The target, a bacterial protein of the polyketide cyclase / dehydrase and lipid transport family: MLAARSIDIAIRAPLTQAYGFASQPENFPRWAAGLSSSLHRQGDDWIAETPEGRAIVLFSPPNDVGILDHHVRLPGKPDIHIPLRMIANGEGTLVVFTLFGQPDMDDAAFDRDAELVAKDLHALKALLENLYPA

The starting design, a minibinder of 91 residues: GLEEQLEAGEKLLRKLFKLERDVAKMDSVDEKREAMKDFKKDFDDLLGDDFDLPDFDDVSDDEFEDNVDDWLWMFRRFLGIFNNEVWQALQ

The predicted pose of the binder on its target:
Amino acid sequence: MLAARSIDIAIRAPLTQAYGFASQPENFPRWAAGLSSSLHRQGDDWIAETPEGRAIVLFSPPNDVGILDHHVRLPGKPDIHIPLRMIANGEGTLVVFTLFGQPDMDDAAFDRDAELVAKDLHALKALLENLYPA
Amino acid sequence: GLEEQLEAGEKLLRKLFKLERDVAKMDSVDEKREAMKDFKKDFDDLLGDDFDLPDFDDVSDDEFEDNVDDWLWMFRRFLGIFNNEVWQALQ
């Protein structure tokens, strides 16, 4: 059982609009620096450069329940599941990211990854709330 | 052209991954500061220098340690956007 942390953010945008933006893989690089620093499509696949090498990113099919889960596939390794969910809260959206630690990761590295995820979620919030200014 | 820019951007991203690993295991703020300065030179050469990043020589040791992870994240974010924009232009 790996270490785990839930990281969330409240976004002042309706679920349909927040999901519509975030569910398109071509939008991930605009906010998700941790996952998609070089995400591009090659044929039917989405390809990313990661610290572990070149990976295929497998996105969840379109859905109306706010599931943005994806998997990161590296050659010769089990797929890494990245849980990412959006939950409607009135006219806003709660975004929940589940961060799993690696078996050999120390607490400082895990905390640093969690802070990077929080920064990514803040970037997503800023982008979506600029589409719906006060 | 655009293909050359994408190749340079992806090469710089791999250098950034190495920088992140190196900084994580360095004990000296001076070593970290020099590594960050060296990378920023390559970053500015490719992406330009109008991003909201400080001159790392102007930052105290305490401020550097408090912010280095933020600055690494900013490098990732801006380089990721750059690489994606170049890739989209090639489509």
């Amino acid at each position: 059982m790996l270490a785990a942390r839930s990281i969330d953010i409240a976004i002042r945008a309706p679920l349909t609009q927040a999901y519509g933006f975030a569910s398109q893989p071509e939008n991930f690089p605009r906010w998700a620096a941790g996952l998609s620093s070089s995400l591009h499509r090659q044929g039917d696949d989405w390809i990313a450069e990661t610290p572990e090498g070149r990976a295929i990113v497998l996105f969840s099919p379109p859905n109306d329940v706010g599931i943005l889960d994806h998997h990161v596939r590296l050659p010769g390794k089990p797929d890494i599941h990245i849980p990412l969910r959006m939950i409607a809260n009135g006219e806003g959206t709660l975004v929940v990211f589940t961060l799993f630690g690696q078996p050999d990761m120390d607490d400082a590295a895990f905390d640093r990854d969690a802070e990077l995820v929080a920064k990514d979620l803040h970037a997503l919030k800023a982008l979506l709330e600029n589409l719906y200014p006060a | 052209g655009l293909e050359e820019q994408l190749e340079a951007g992806e090469k710089l991203l791999r250098k950034l991954f190495k920088l992140e690993r190196d900084v994580a295991k360095m004990d000296s703020v001076d070593e970290k500061r020099e590594a960050m300065k060296d990378f920023k030179k390559d970053f500015d050469d490719l992406l330009g220098d109008d991003f909201d990043l400080p001159d790392f020589d102007d930052v105290s040791d305490d401020e550097f340690e408090d912010n280095v992870d933020d600055w690494l994240w900013m490098f990732r974010r801006f380089l990721g956007i750059f690489n994606n924009e170049v890739w989209q232009a090639l489509q």

The site combined a helical stretch of the target (E26 to W31), the loop and strands after it (A33 to P51), and a helix bearing R112, L116, K119 and D120. The binder's first helix lay near target S37, S38 and E49 to P51, while its third ran from target K119 past A33 to H40. All structures and binding effects described here were computed, not measured.

The first candidate combined D69S and N84H in the third helix, where D69 had rested on target R112 and N84 on target P29. The pair was predicted to be helpful and became the parent, the design on which further mutations were made. S69 only grazed target E115 and K119, whereas H84 kept the P29 contact and hydrogen-bonded to the backbone of target E26 and L39. Those bonds offered a plausible explanation, although neither mutation was tried alone.

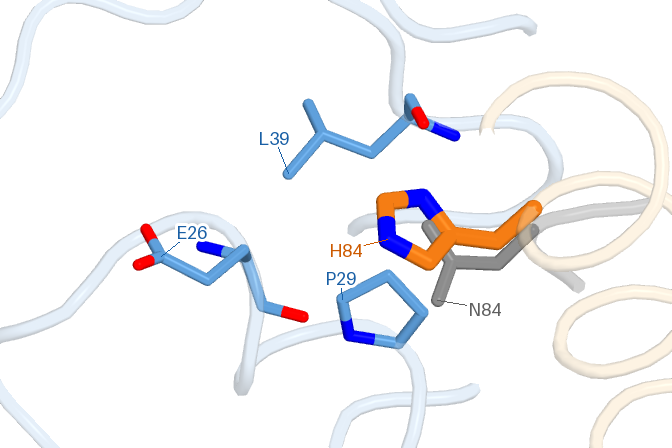
N84H beside target E26, P29 and L39, with the old side chain gray, the new one orange and target residues blue. Throughout, dashed lines are the polar contacts of just the one model drawn; the description keeps to bonds found in a majority of the models.

F17Q replaced a first-helix ring that lay against target E49, T50 and P51. It was predicted to be very harmful. The binder could no longer be placed reliably, suggesting that a flexible amide was a poor substitute for a broad nonpolar face against this loop.

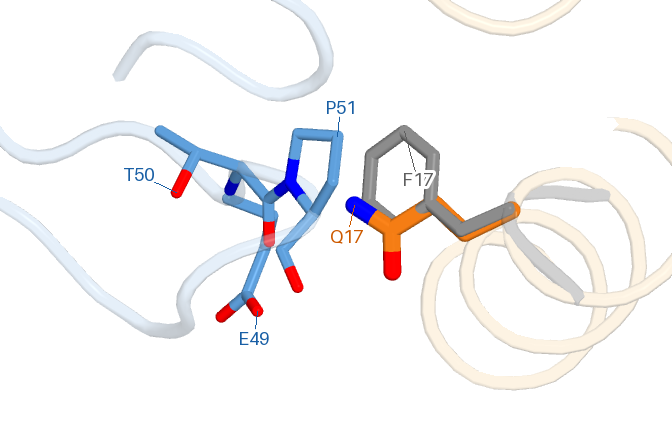
F17Q laid onto the parent's pose, with target E49, T50 and P51.

In the third helix, R77L exchanged an arginine that hydrogen-bonded to the backbone of target R30. The change was predicted to be helpful and was carried forward. Leucine settled against target W31 and A33, and binder W73 also gained contact with A33, although H84 lost its bond to target E26. Nonpolar packing in this patch was probably worth more than the hydrogen bonds given up.

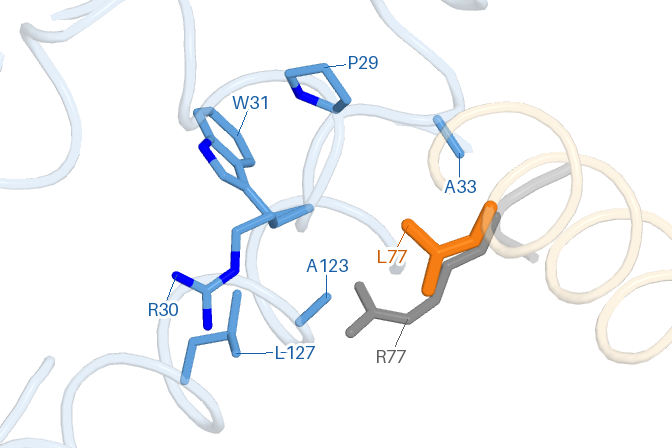
R77L among target P29, R30, W31, A33, A123 and L127.

N83I and W87R came together near the end of the same helix. N83 had hydrogen-bonded to target S38, and W87 had lain on target H40 and R41, bonding to the latter's backbone. The prediction was of a very harmful combination. I83 still touched S38 and R87 bonded to H40, but the S38 bond, the R41 contacts and the bond from binder H84 to target L39 were gone. An arginine may have been unwelcome near the positive R41, though the blame could not be divided.

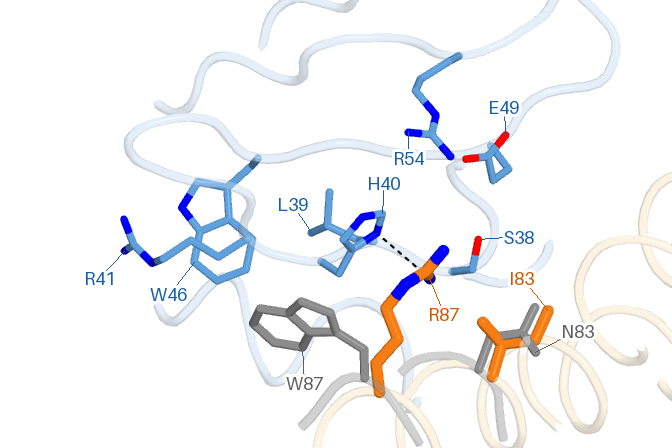
W87R and N83I with target S38, L39, H40, R41, W46, E49 and R54.

L53F enlarged a binder loop residue that had no lasting contact with the target. It was predicted to be harmless but brought no gain, and the parent stood. Phenylalanine likewise found no regular partner, which probably explained the indifference.

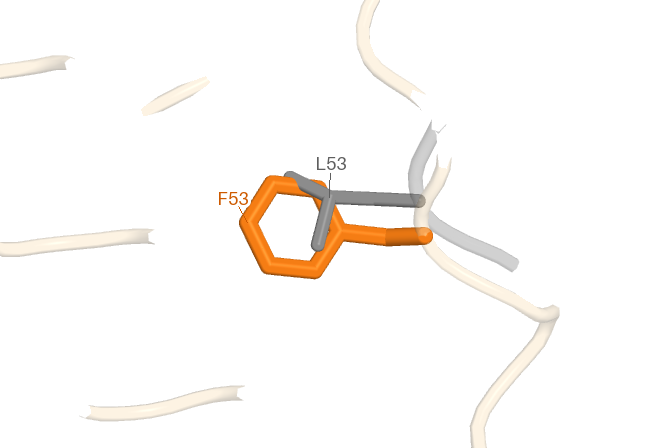
L53F, with no target residue near enough to draw.

K40Q removed a charge from the binder's second helix, at a position that did not engage the target. Predicted binding was essentially unchanged, and the mutation was not kept. Glutamine also stayed out of the interface, so this charge seemed to matter little to recognition.

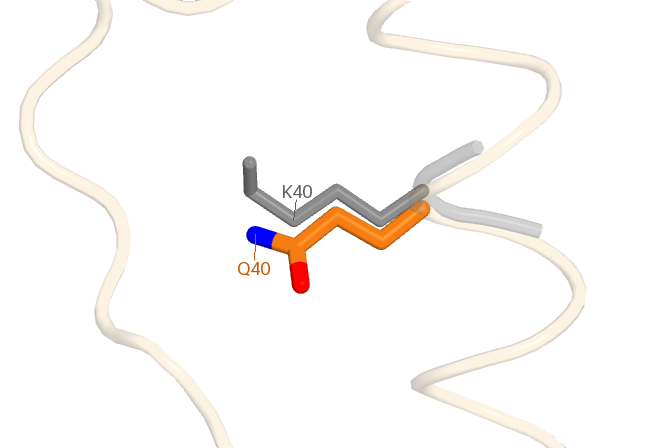
K40Q, with no target residue within drawing range.

N83S shortened the binder side chain that touched and hydrogen-bonded to target S38. This was predicted to be harmless, and the parent retained asparagine. Serine kept the contact without the bond, which therefore appeared dispensable. That cast suspicion on W87R in the earlier pair, without clearing the bulkier, branched isoleucine.

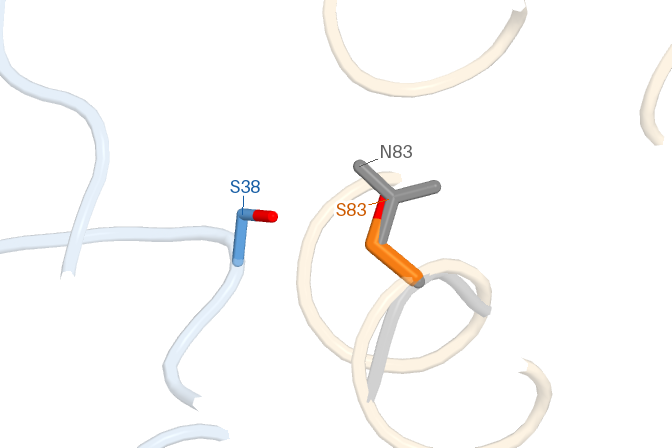
N83S next to target S38.

R76I altered a third-helix arginine that leaned on target A33 and hydrogen-bonded to its backbone. The mutation was predicted to be severely harmful, leaving no dependable binding arrangement. Isoleucine lacks both the reach and the side-chain donors of arginine, and this position probably needed them. Neighbouring arginines, 76 and 77, thus responded oppositely to nonpolar replacements.

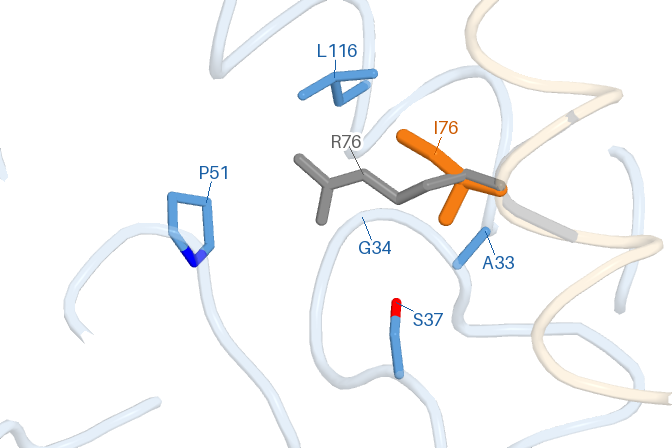
R76I laid onto the parent's pose, with target A33, G34, S37, P51 and L116.

Another candidate joined D70W to H84K. Binder D70 had formed a salt bridge with target K119, while H84 had touched target P29 and bonded to the L39 backbone. Together the mutations were predicted to be very harmful, and the binder's placement became uncertain. Loss of the charge pair, loss of the histidine ring, or both could have been responsible.

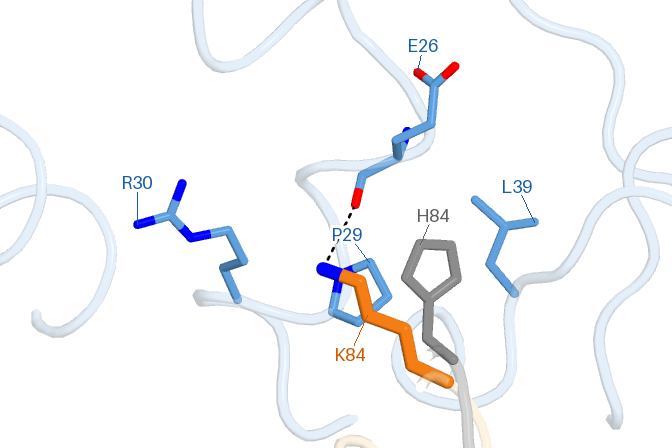
H84K with target E26, P29, R30 and L39.

D70P changed only the aspartate paired with target K119. It too was predicted to be very harmful. Proline touched the lysine but could not complement its charge. Lacking a backbone amide hydrogen, it may also have disturbed the third helix, so the penalty could not be assigned to the salt bridge alone.

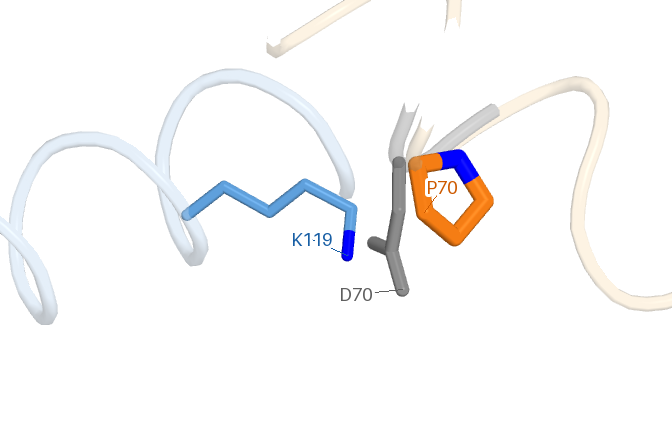
D70P facing target K119.

R14A and D70E altered two charged binder residues, the first bridged to target E49 from the first helix and the second to target K119. The pair was predicted to be harmful, though less so than the proline. A14 made no steady contact, binder L13 lost its hold on E49, and E70 touched K119 without a salt bridge. Keeping the negative charge had not preserved the pairing, perhaps because glutamate was too long, but either mutation could have caused the decline.

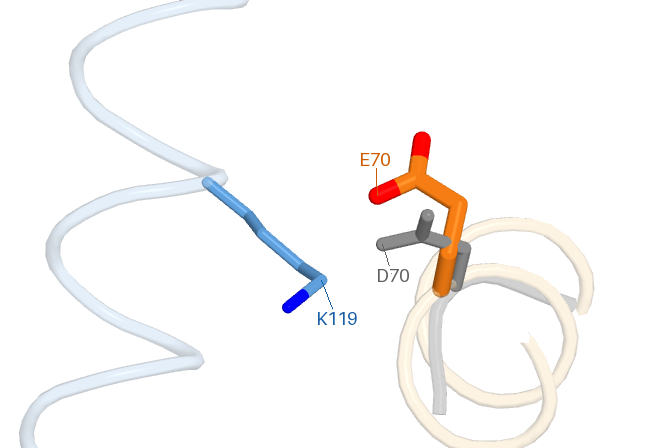
D70E alongside target K119.

I81Q put a polar side chain where the binder's isoleucine had rested on target R30. The exchange was predicted to be harmless and was not adopted. Glutamine merely brushed target P29 and R30, implying that close packing here contributed little.

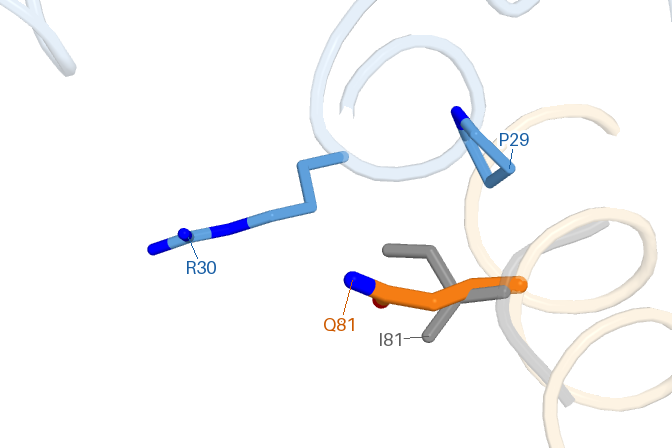
I81Q near target P29 and R30.

F17L and L77Y removed one aromatic ring from the binder and added another. F17 had covered target E49, T50 and P51, and L77 had sat against target W31 and A33. A very harmful effect was predicted, with no trustworthy model of the complex. Leucine may have been too small at 17, or tyrosine too large and polar at 77; the candidate did not separate these possibilities.

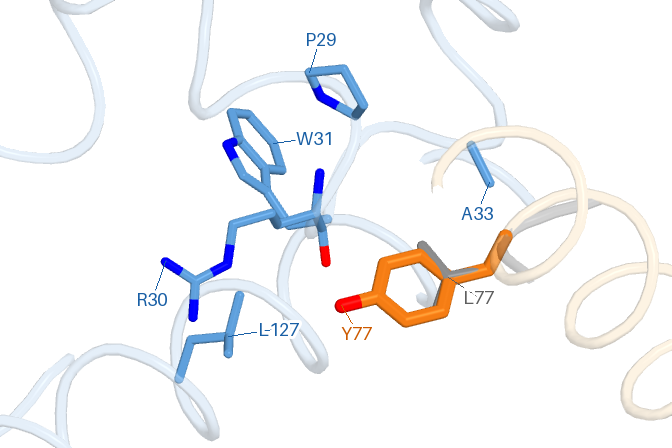
L77Y laid onto the parent's pose, with target P29, R30, W31, A33 and L127.

E85D trimmed one methylene from a third-helix glutamate that had no stable partner on the target. It was predicted to be helpful, and this candidate became the parent. Aspartate formed a salt bridge with target R30, while binder W87 gained a hydrogen bond to target H40 and ceased packing against R41. Since the charge was the same, the shorter side chain probably held its carboxylate in a better place.

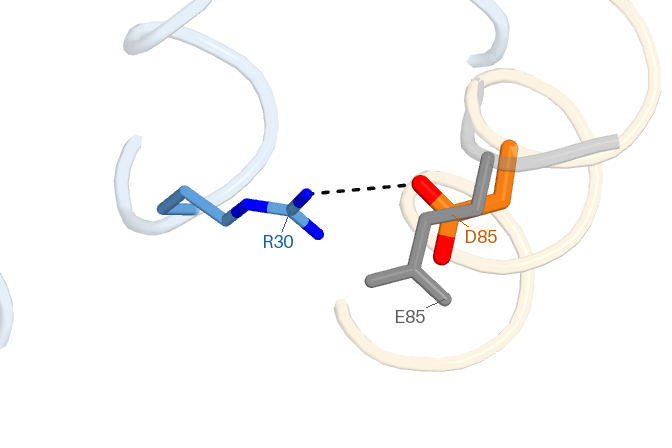
E85D with target R30.

W73Q replaced the binder tryptophan that nestled among target A33, L116, K119 and A123 and hydrogen-bonded to D120. The substitution was predicted to be highly harmful, and no convincing bound position emerged. Glutamine can also donate a hydrogen bond, so the likelier loss was the large, rigid indole that both filled the space and aimed the donor.

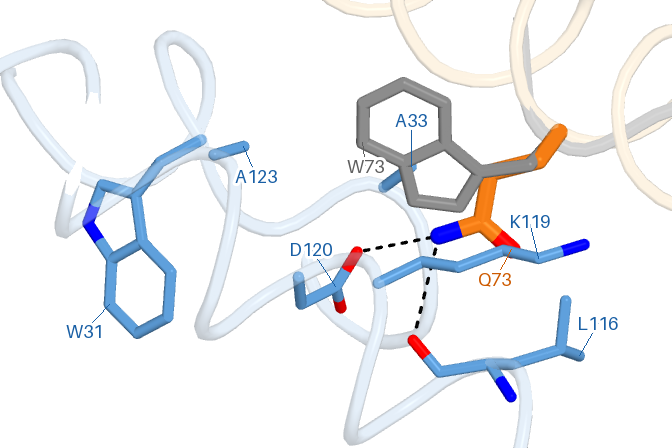
W73Q among target W31, A33, L116, K119, D120 and A123.

F17H and D70A changed the binder's ring on target E49, T50 and P51 along with its acid opposite target K119. This pairing was predicted to be very harmful, and its contacts could not be modelled with confidence. A smaller, more polar ring and a missing charge were both plausible causes, in keeping with the other variants at these positions.

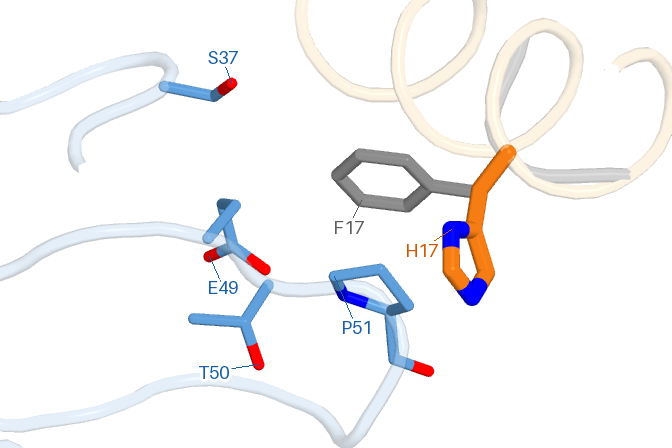
F17H laid onto the parent's pose, with target S37, E49, T50 and P51.

The best design carried D69S, R77L, N84H and E85D. Its interface was modelled with confidence, and its predicted binding was far better than that of the start.

Its sequence: GLEEQLEAGEKLLRKLFKLERDVAKMDSVDEKREAMKDFKKDFDDLLGDDFDLPDFDDVSDDEFEDNVSDWLWMFRLFLGIFNHDVWQALQ

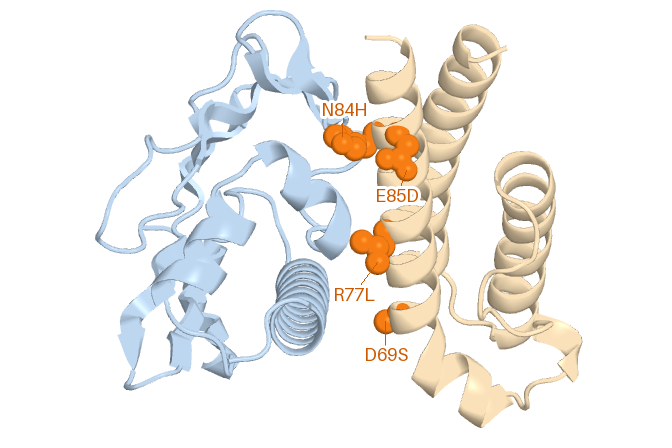
The whole final complex, with the target pale blue, the binder pale orange and side chains that differ from the start as orange spheres.

The predictions favored a binder with two aromatic anchors, F17 against target E49 to P51 and W73 between target A33 and the helix bearing D120. They also favored leucine at 77 for target W31 and A33, and a long hydrogen-bond donor, R76, beside target A33 and S37. Short acids at 70 and 85 suited target K119 and R30. Binder H84 against target P29 and L39, and W87 against target H40, completed the interface, although their support came only from paired mutations. Binder positions 40, 53, 81 and 83 tolerated the single changes tried. The changes to avoid were trading either anchor for a smaller polar residue, putting isoleucine at 76 or proline at 70, and, less certainly, breaking the K119 salt bridge in other ways or placing tyrosine at 77 or arginine at 87.